The target is a nucleotidyltransferase domain-containing protein from Thermodesulfovibrio: MQNIIEELKKALKDEKIPNLAAAYLFGSATTGKLRQDSDIDIAILPVPGISKDEVLILISHVEDIIAKKLSKSGIKKDISIINMVDRFTSILLLFSVVSQGILIYDSERFRPYRIEFQNMILREYYDFVPYYLSEMRKRYKHA

The starting design is a 65-residue helical minibinder: SIGENFEEFIESLKEKVKEEGMSIKDLYEYLKKQMPNIPEPDAIVILSYVFGPLAAHKLAKKIVN

The predicted pose of the binder on its target:
């Protein structure tokens, strides 16, 4: 598994991916509880100001790069890519990505943006989640 | 601390899920039935703690709201 992580890093670095600020490998592949039927879970951080259509192209491009690398390595796993700035991407999911994930792509040009994005996620998680859970406890006390 | 009673609530849901063999969709429907006025974000947070945030994310994208 560690060998494939380095191969994914190289594959992404060797490609010209101008709309990608960062990518993380996360989920079961990073926790040591990898099962044979587990997906390869990738989170991407697009550059700022990207359009929805450009995000779809970016996802397709990253998926193709990873799929080709996995195929060359004889790995038969599905690839799941999430967009870290998608409206459905929760702070709980984002926290798991930045706190437990492995950075497999890091654009030099956008590194300050990625660092600020990670700091924002940690701040939002730390400041908001305990308050939100306290409110849910009050609302759903006996459920 | 602030989250302790919520953790007991989550653990009870995890036990229910195991004992009844519930899917994430089953738990979502259970929550909506038991708490008809539950806001969707609250339901997704609960699902995230029981099934993990990725599974909850995938369910949330299937729900048309």
């Amino acid at each position: 598994m560690q060998n494939i992580i380095e191969e994914l890093k190289k594959a992404l670095k060797d490609e010209k991916i101008p709309n990608l600020a960062a990518a993380y490998l996360f989920g079961s592949a990073t926790t040591g509880k990898l099962r044979q039927d587990s997906d390869i879970d990738i989170a991407i951080l697009p550059v700022p100001g990207i359009s929805k259509d450009e995000v779809l192209i970016l996802i397709s491009h990253v998926e193709d790069i990873i799929a080709k690398k996995l195929s060359k390595s004889g790995i038969k796993k599905d690839i799941s890519i999430i967009n870290m700035v998608d409206r459905f991407t929760s702070i709980l999911l984002l926290f798991s990505v930045v706190s437990q994930g492995i950075l497999i792509y890091d654009s030099e040009r956008f590194r300050p943006y990625r660092i600020e994005f990670q700091n924002m996620i940690l701040r939002e998680y730390y400041d908001f989640v305990p308050y939100y859970l306290s409110e849910m406890r009050k609302r759903y006390k006996h459920a | 601390s602030i989250g302790e009673n919520f953790e007991e609530f989550i653990e009870s849901l995890k036990e229910k899920v195991k004992e009844e063999g519930m899917s994430i969709k089953d738990l979502y429907e259970y929550l909506k039935k038991q708490m008809p006025n539950i806001p969707e974000p609250d339901a997704i947070v609960i699902l995230s703690y029981v099934f993990g945030p990725l599974a909850a994310h995938k369910l949330a994208k299937k729900i048309v709201n």

The site has two parts. A target helix presents Y132, L133, M136, R139 and Y140 to binder helix 3, the loop before it and the binder's N-terminal region. Beside it, target F26, F88, L92 and L93 form a nonpolar patch, edged by aspartates, that meets binder helix 4. All structures and binding effects described here are computed predictions, and none has been measured.

The first variant combines N5V and P53R. Binder N5 only grazes target R137, while P53, in helix 4, rests on target L92 and L93. The variant is predicted to bind worse and has no reliable pose. A long, charged arginine probably suits the leucines poorly, though N5V may contribute.

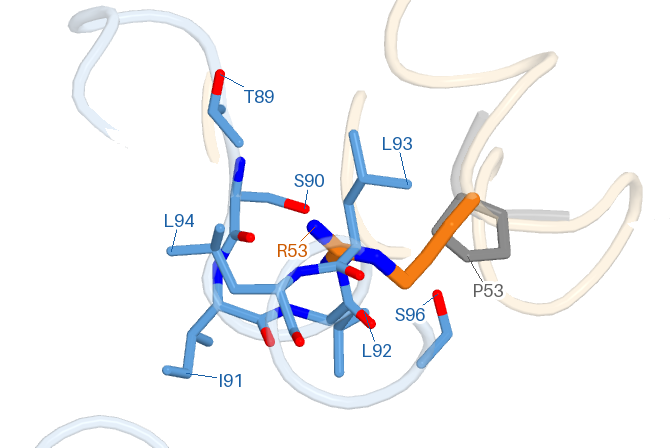
P53R laid onto the earlier pose near target L92 and L93, with the old side chain gray, the new one orange and target residues blue. Each close-up shows one of several predicted models, with close polar atoms joined by dashes; only those that persist from model to model count as bonds in the text.

S48D changes a helix 3 serine at the fringe of target L92. The predicted effect is negative. The binder cannot be placed with confidence, but a carboxylate may be costly so near a nonpolar side chain.

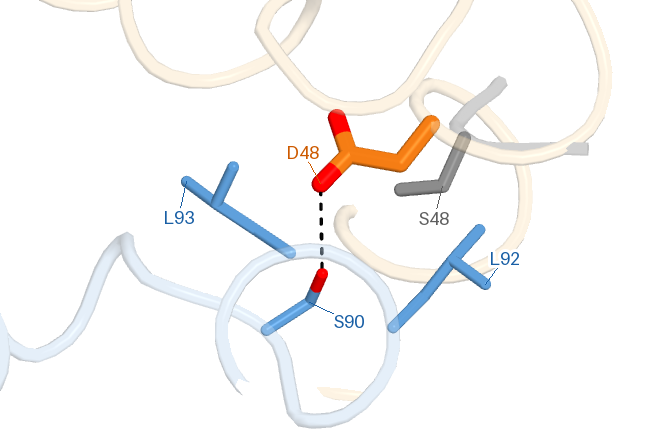
S48D beside target S90, L92 and L93.

Y49W and K58Y replace a helix 3 tyrosine lying against target L92 and L133 and a helix 4 lysine paired with target D39. The modelled interaction gets weaker. With no dependable pose, the cost of a bulkier ring cannot be separated from that of removing the lysine.

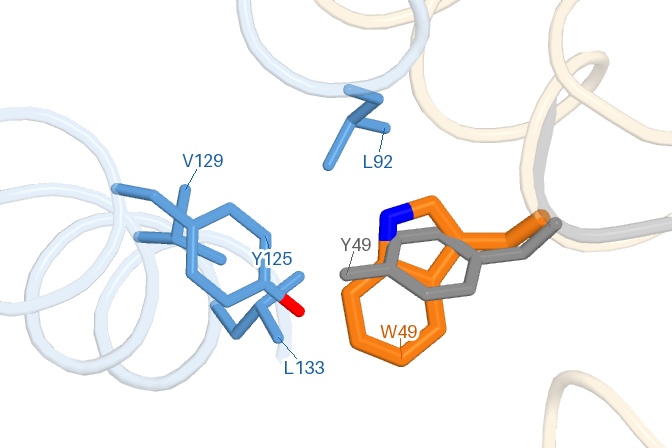
Y49W laid onto the earlier pose among target L92, V129 and L133.

H57Y alters a helix 4 histidine that touches target F88, T89 and L93 and hydrogen-bonds to the F88 backbone. This variant is a better predicted binder and becomes the parent sequence. Tyrosine keeps those neighbours, reaches target I82 and D86, and hydrogen-bonds to D86 instead. The larger ring and its hydroxyl appear to fit the patch well enough to outweigh losing the salt bridge from binder K58 to target D39.

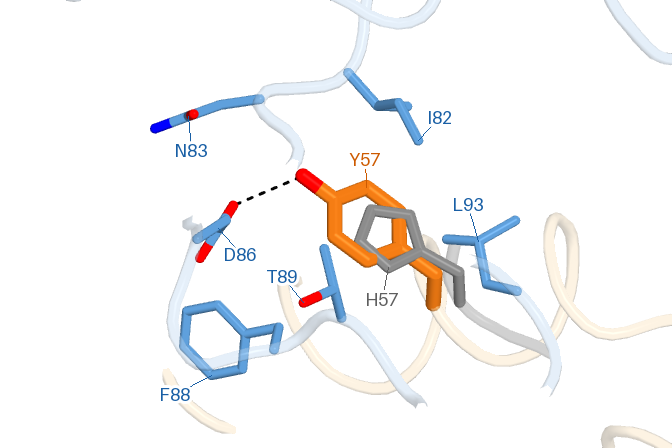
H57Y with target I82, D86, F88, T89 and L93.

P39L and A43I change a loop proline that skims target R139 and Y140 and a helix 3 alanine with no lasting target contact. The modelled interaction gets stronger, and both mutations join the parent sequence. L39 lies against R139 and makes a backbone hydrogen bond to Y140, while I43 stays off the target. Binder I2 gains contact with target M136 and Y140, although I46 leaves M136 and Y57 loses its packing against D86. Replacing proline frees a backbone NH, a plausible source of the gain, but neither mutation is tested alone.

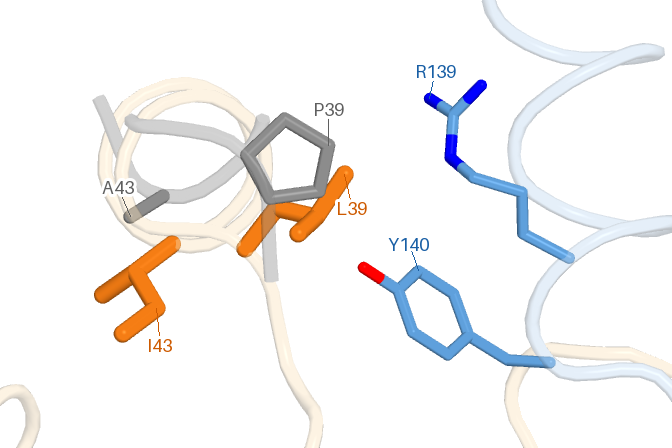
P39L and A43I near target R139 and Y140.

F6Y, V45L, Y49Q and L54Q come together. Binder F6, in helix 1, touches target L133 and M136, and V45, in helix 3, touches Y132 and M136. Binder Y49 covers L92 and L133, and L54, in helix 4, meets F26, D41 and L93. The predicted effect is strongly negative, with no trustworthy pose. Adding polar groups across so much nonpolar interface is a likely cause.

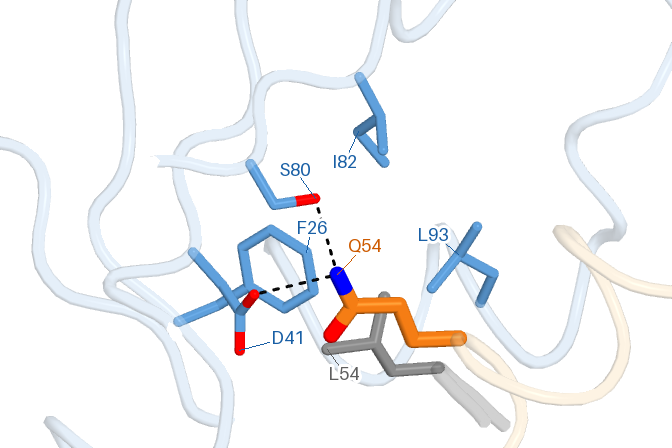
L54Q among target F26, D41, I82 and L93.

E7I and V45R replace a helix 1 glutamate that brushes target R137 and the valine seated on target Y132 and M136. The variant is predicted to bind far worse. No clear pose emerges, and the space that holds a small valine probably cannot accommodate arginine's length and charge.

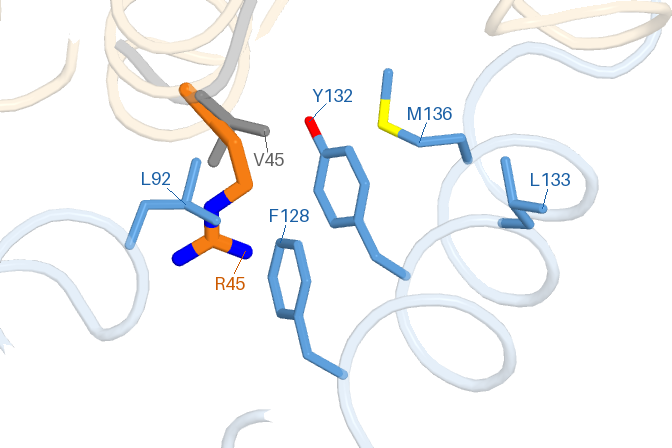
V45R with target L92, Y132, L133 and M136.

S1E changes the binder's first residue, which lightly touches target K141 and A143. The result is a poorer predicted binder. The glutamate finds no steady partner, and binder I2 loses target M136 and Y140 while I46 regains M136. The mutation may act indirectly, by displacing the N-terminus.

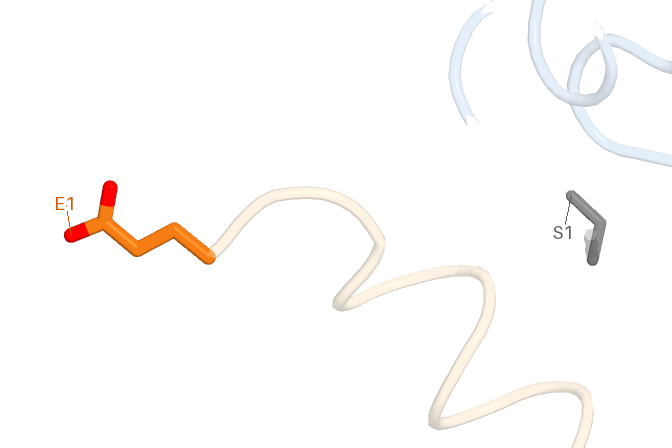
S1E with the old binder laid onto the new pose and no target residue near enough to draw.

I2F, L39F, D42I and Y57F all change contact residues. Binder I2 sits on target M136 and Y140, L39 on R139, and Y57 hydrogen-bonds to D86. Binder D42, in helix 3, hydrogen-bonds to target Y132 and Y140 and forms a salt bridge with R139. The modelled interaction gets much weaker, and the pose is uncertain. Removing the D42 carboxylate and Y57 hydroxyl rules out their polar bonds, which added nonpolar bulk apparently cannot replace.

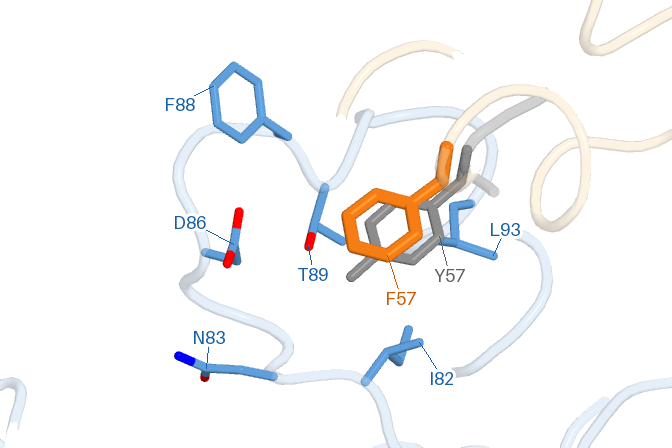
Y57F beside target I82, D86 and F88.

I2L, Y49M, L54A and A55D alter the isoleucine on target M136 and Y140, the tyrosine on L92 and L133, the leucine on F26, D41 and L93, and a helix 4 alanine without a target partner. This is a far poorer predicted binder. L2 keeps only Y140, A54 keeps only F26, and neither M49 nor D55 engages the target. Binder V45 picks up L92, but thinner packing overall probably explains the loss.

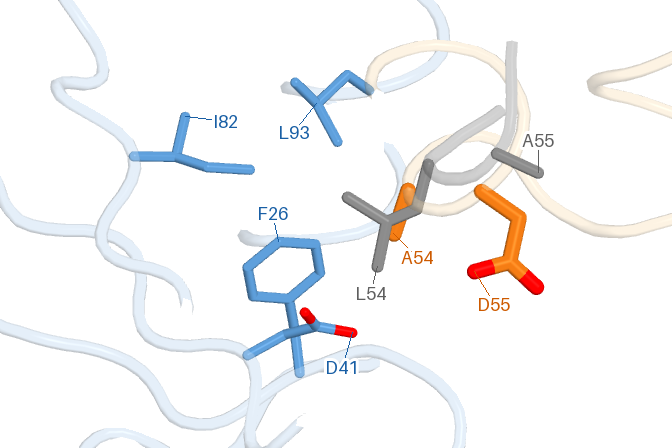
L54A and A55D near target F26, D41 and L93.

E7Q and Y49S change the glutamate at the edge of target R137 and the tyrosine spanning target L92 and L133. The predicted effect is negative. Neither new residue holds a contact, although binder Y57 regains packing against target D86. Serine seems too short to cover the leucines.

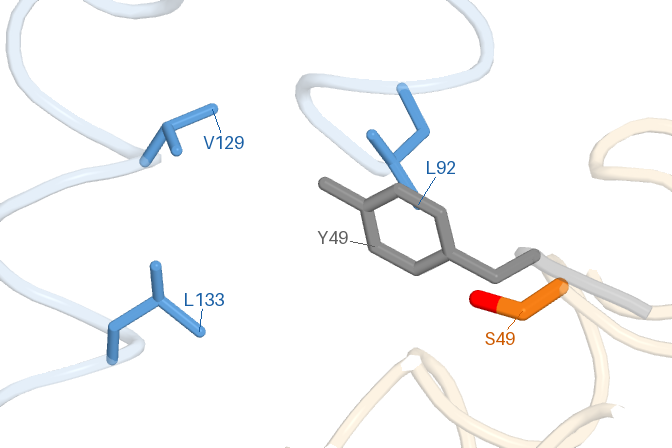
Y49S with target L92, V129 and L133.

I2L, F6D, E7R and K61R involve both ends of the binder. I2 and F6 together cover target L133, M136 and Y140, and E7 grazes R137. Binder K61, in helix 4, lies on target F88 and pairs with D86. The variant is predicted to bind much worse. L2 shifts to target P130 and L133, R7 has no partner, and R61 preserves the lysine's contacts. D6 keeps L133 and gains a hydrogen bond to the S134 backbone and a salt bridge with R137. Both L2 and D6 leave M136, however, and although binder I46 returns to it, the new polar bonds seem a poor exchange for nonpolar burial.

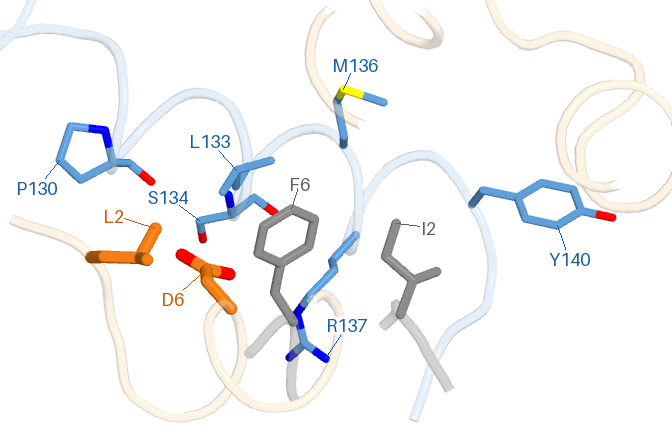
F6D and I2L among target P130, L133, S134, M136 and R137.

F6A and Y49W shrink the ring on target L133 and M136 to a methyl group and enlarge the one on L92 and L133. The modelled interaction gets far weaker. W49 extends to target Y132 and M136, and binder I46 also reaches M136, but A6 hardly meets L133 and binder D42 loses M136. The tryptophan may fail to compensate for F6, or may itself crowd the interface.

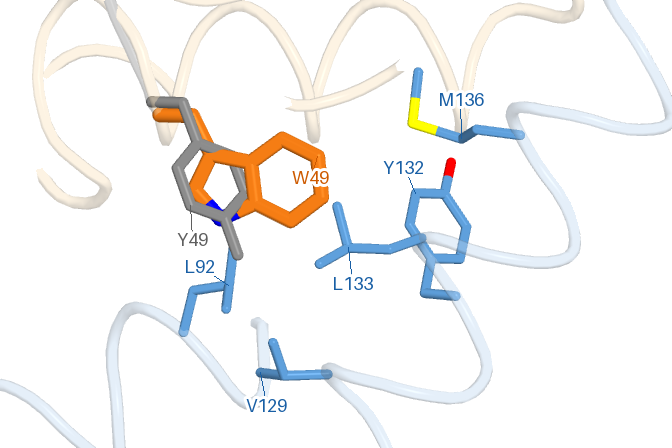
Y49W with target L92, Y132, L133 and M136.

K33E, P41N, I44M and V64L span three binder helices. K33 in helix 2 and I44 in helix 3 have no steady target contact, P41 skims target Y132, and V64 in helix 4 rests on target F88. The predicted effect is positive, and all four enter the parent sequence. Their own contacts change little, but binder D42 recovers a backbone hydrogen bond to Y132, and Y57 again lies against D86. Leucine may cover F88 more fully, or removing the proline may let helix 3 settle, but no single mutation can be credited.

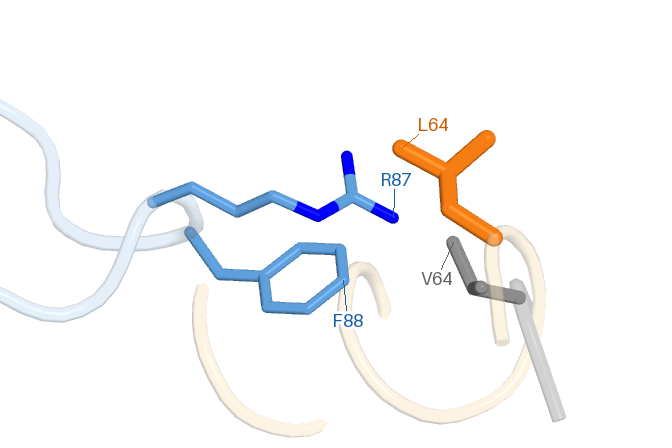
V64L beside target R87 and F88.

M35V shortens a loop methionine that leans on target Y140. Predicted binding is essentially unchanged, and the parent sequence keeps M35. Valine also reaches Y140, suggesting that a smaller nonpolar side chain is enough here.

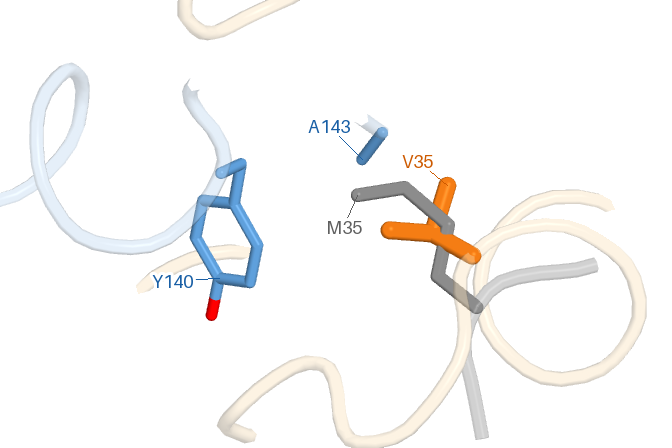
M35V near target Y140 and A143.

E4T, D42M, I46V and Y57L change two residues without steady contacts, E4 and I46, along with the aspartate bonded to target Y132, R139 and Y140 and the tyrosine bonded to target D86. The variant is a much poorer predicted binder and lacks a reliable pose. Lost polar bonds are again the likely reason, though the shares of positions 42 and 57 cannot be separated.

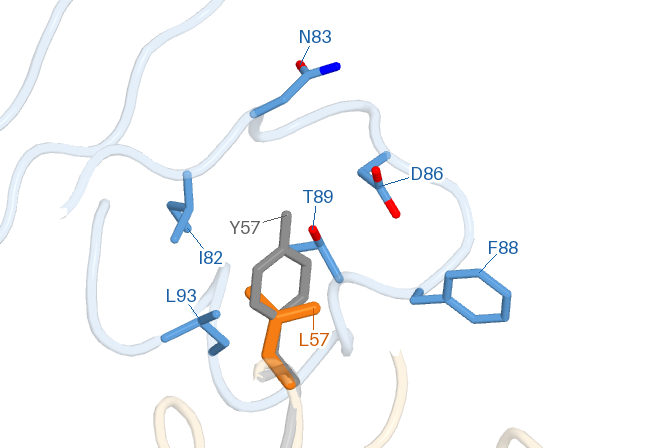
Y57L among target I82, D86, F88 and L93.

S48D returns alongside K58P. The serine sits just at target L92, and the lysine now hydrogen-bonds to target S80. The predicted effect is strongly negative. D48 presses against L92, P58 makes no lasting contact, and binder Y57 loses its packing against target D86. A charge against leucine fits the earlier S48D result, and proline probably also distorts helix 4.

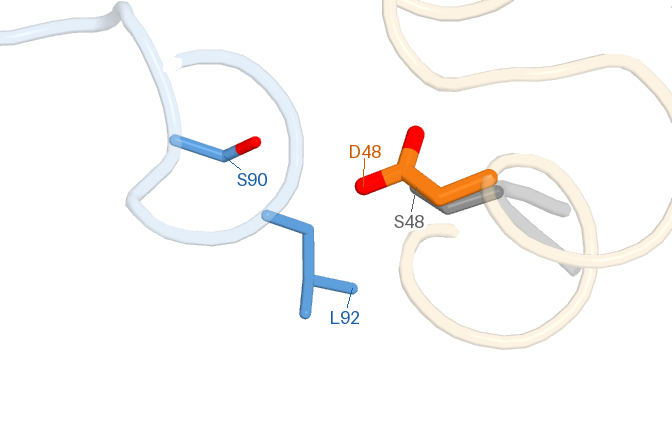
S48D with target S90 and L92.

G3S, M35Q, I38V and Y49F alter a glycine loosely near target R137, Y140 and K141, two loop residues resting on Y140, and the tyrosine on L92 and L133. The modelled interaction gets weaker. V38 and F49 retain their partners, S3 and Q35 have none, and binder D42 loses its backbone bond to target Y132. New contacts from binder N5 to R137 and I46 to M136 do not make up the difference. Reduced cover of Y140 may be responsible, though the missing tyrosine hydroxyl could also matter.

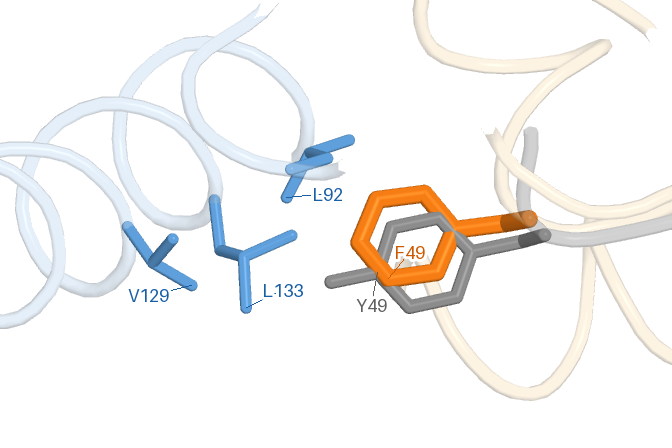
Y49F beside target L92, V129 and L133.

The best design carries K33E, L39 from P39L, P41N, A43I, I44M, H57Y and V64L, has a confidently modelled interface, and is predicted to bind far better than the start: SIGENFEEFIESLKEKVKEEGMSIKDLYEYLKEQMPNILENDIMVILSYVFGPLAAYKLAKKILN

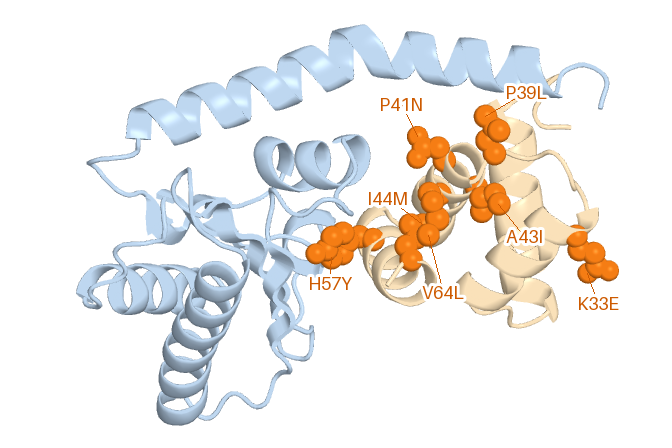
The final complex, with the target pale blue, the binder pale orange and side chains that differ from the start as orange spheres.

The predictions favor a binder that covers both parts of the site with nonpolar side chains and places polar groups precisely among them. The clearest preference is tyrosine at binder position 57, with its ring among target I82, F88, T89 and L93 and its hydroxyl toward D86. Around it, binder P53 and L54 cover target L92, L93 and F26, L64 and K61 lie on F88, and K61 and K58 offer polar bonds to D86 and S80.

Along the target helix, the predictions favor an aspartate at binder position 42 to engage Y132, R139 and Y140. Binder I2, F6, a compact V45 and Y49 cover the surface around target L133 and M136, while nonpolar residues at 35, 38 and 39 flank Y140 and R139, with valine an acceptable substitute at 35. Most of these preferences rest on combined mutations, including that for Y49, where every variant with a replacement is predicted to bind worse. The changes to avoid appear to be charges at binder positions 6, 45, 48 and 53, glutamate at position 1, smaller or polar replacements for F6, Y49 and L54, proline within helix 4 at 58, and nonpolar substitutes for D42 and Y57.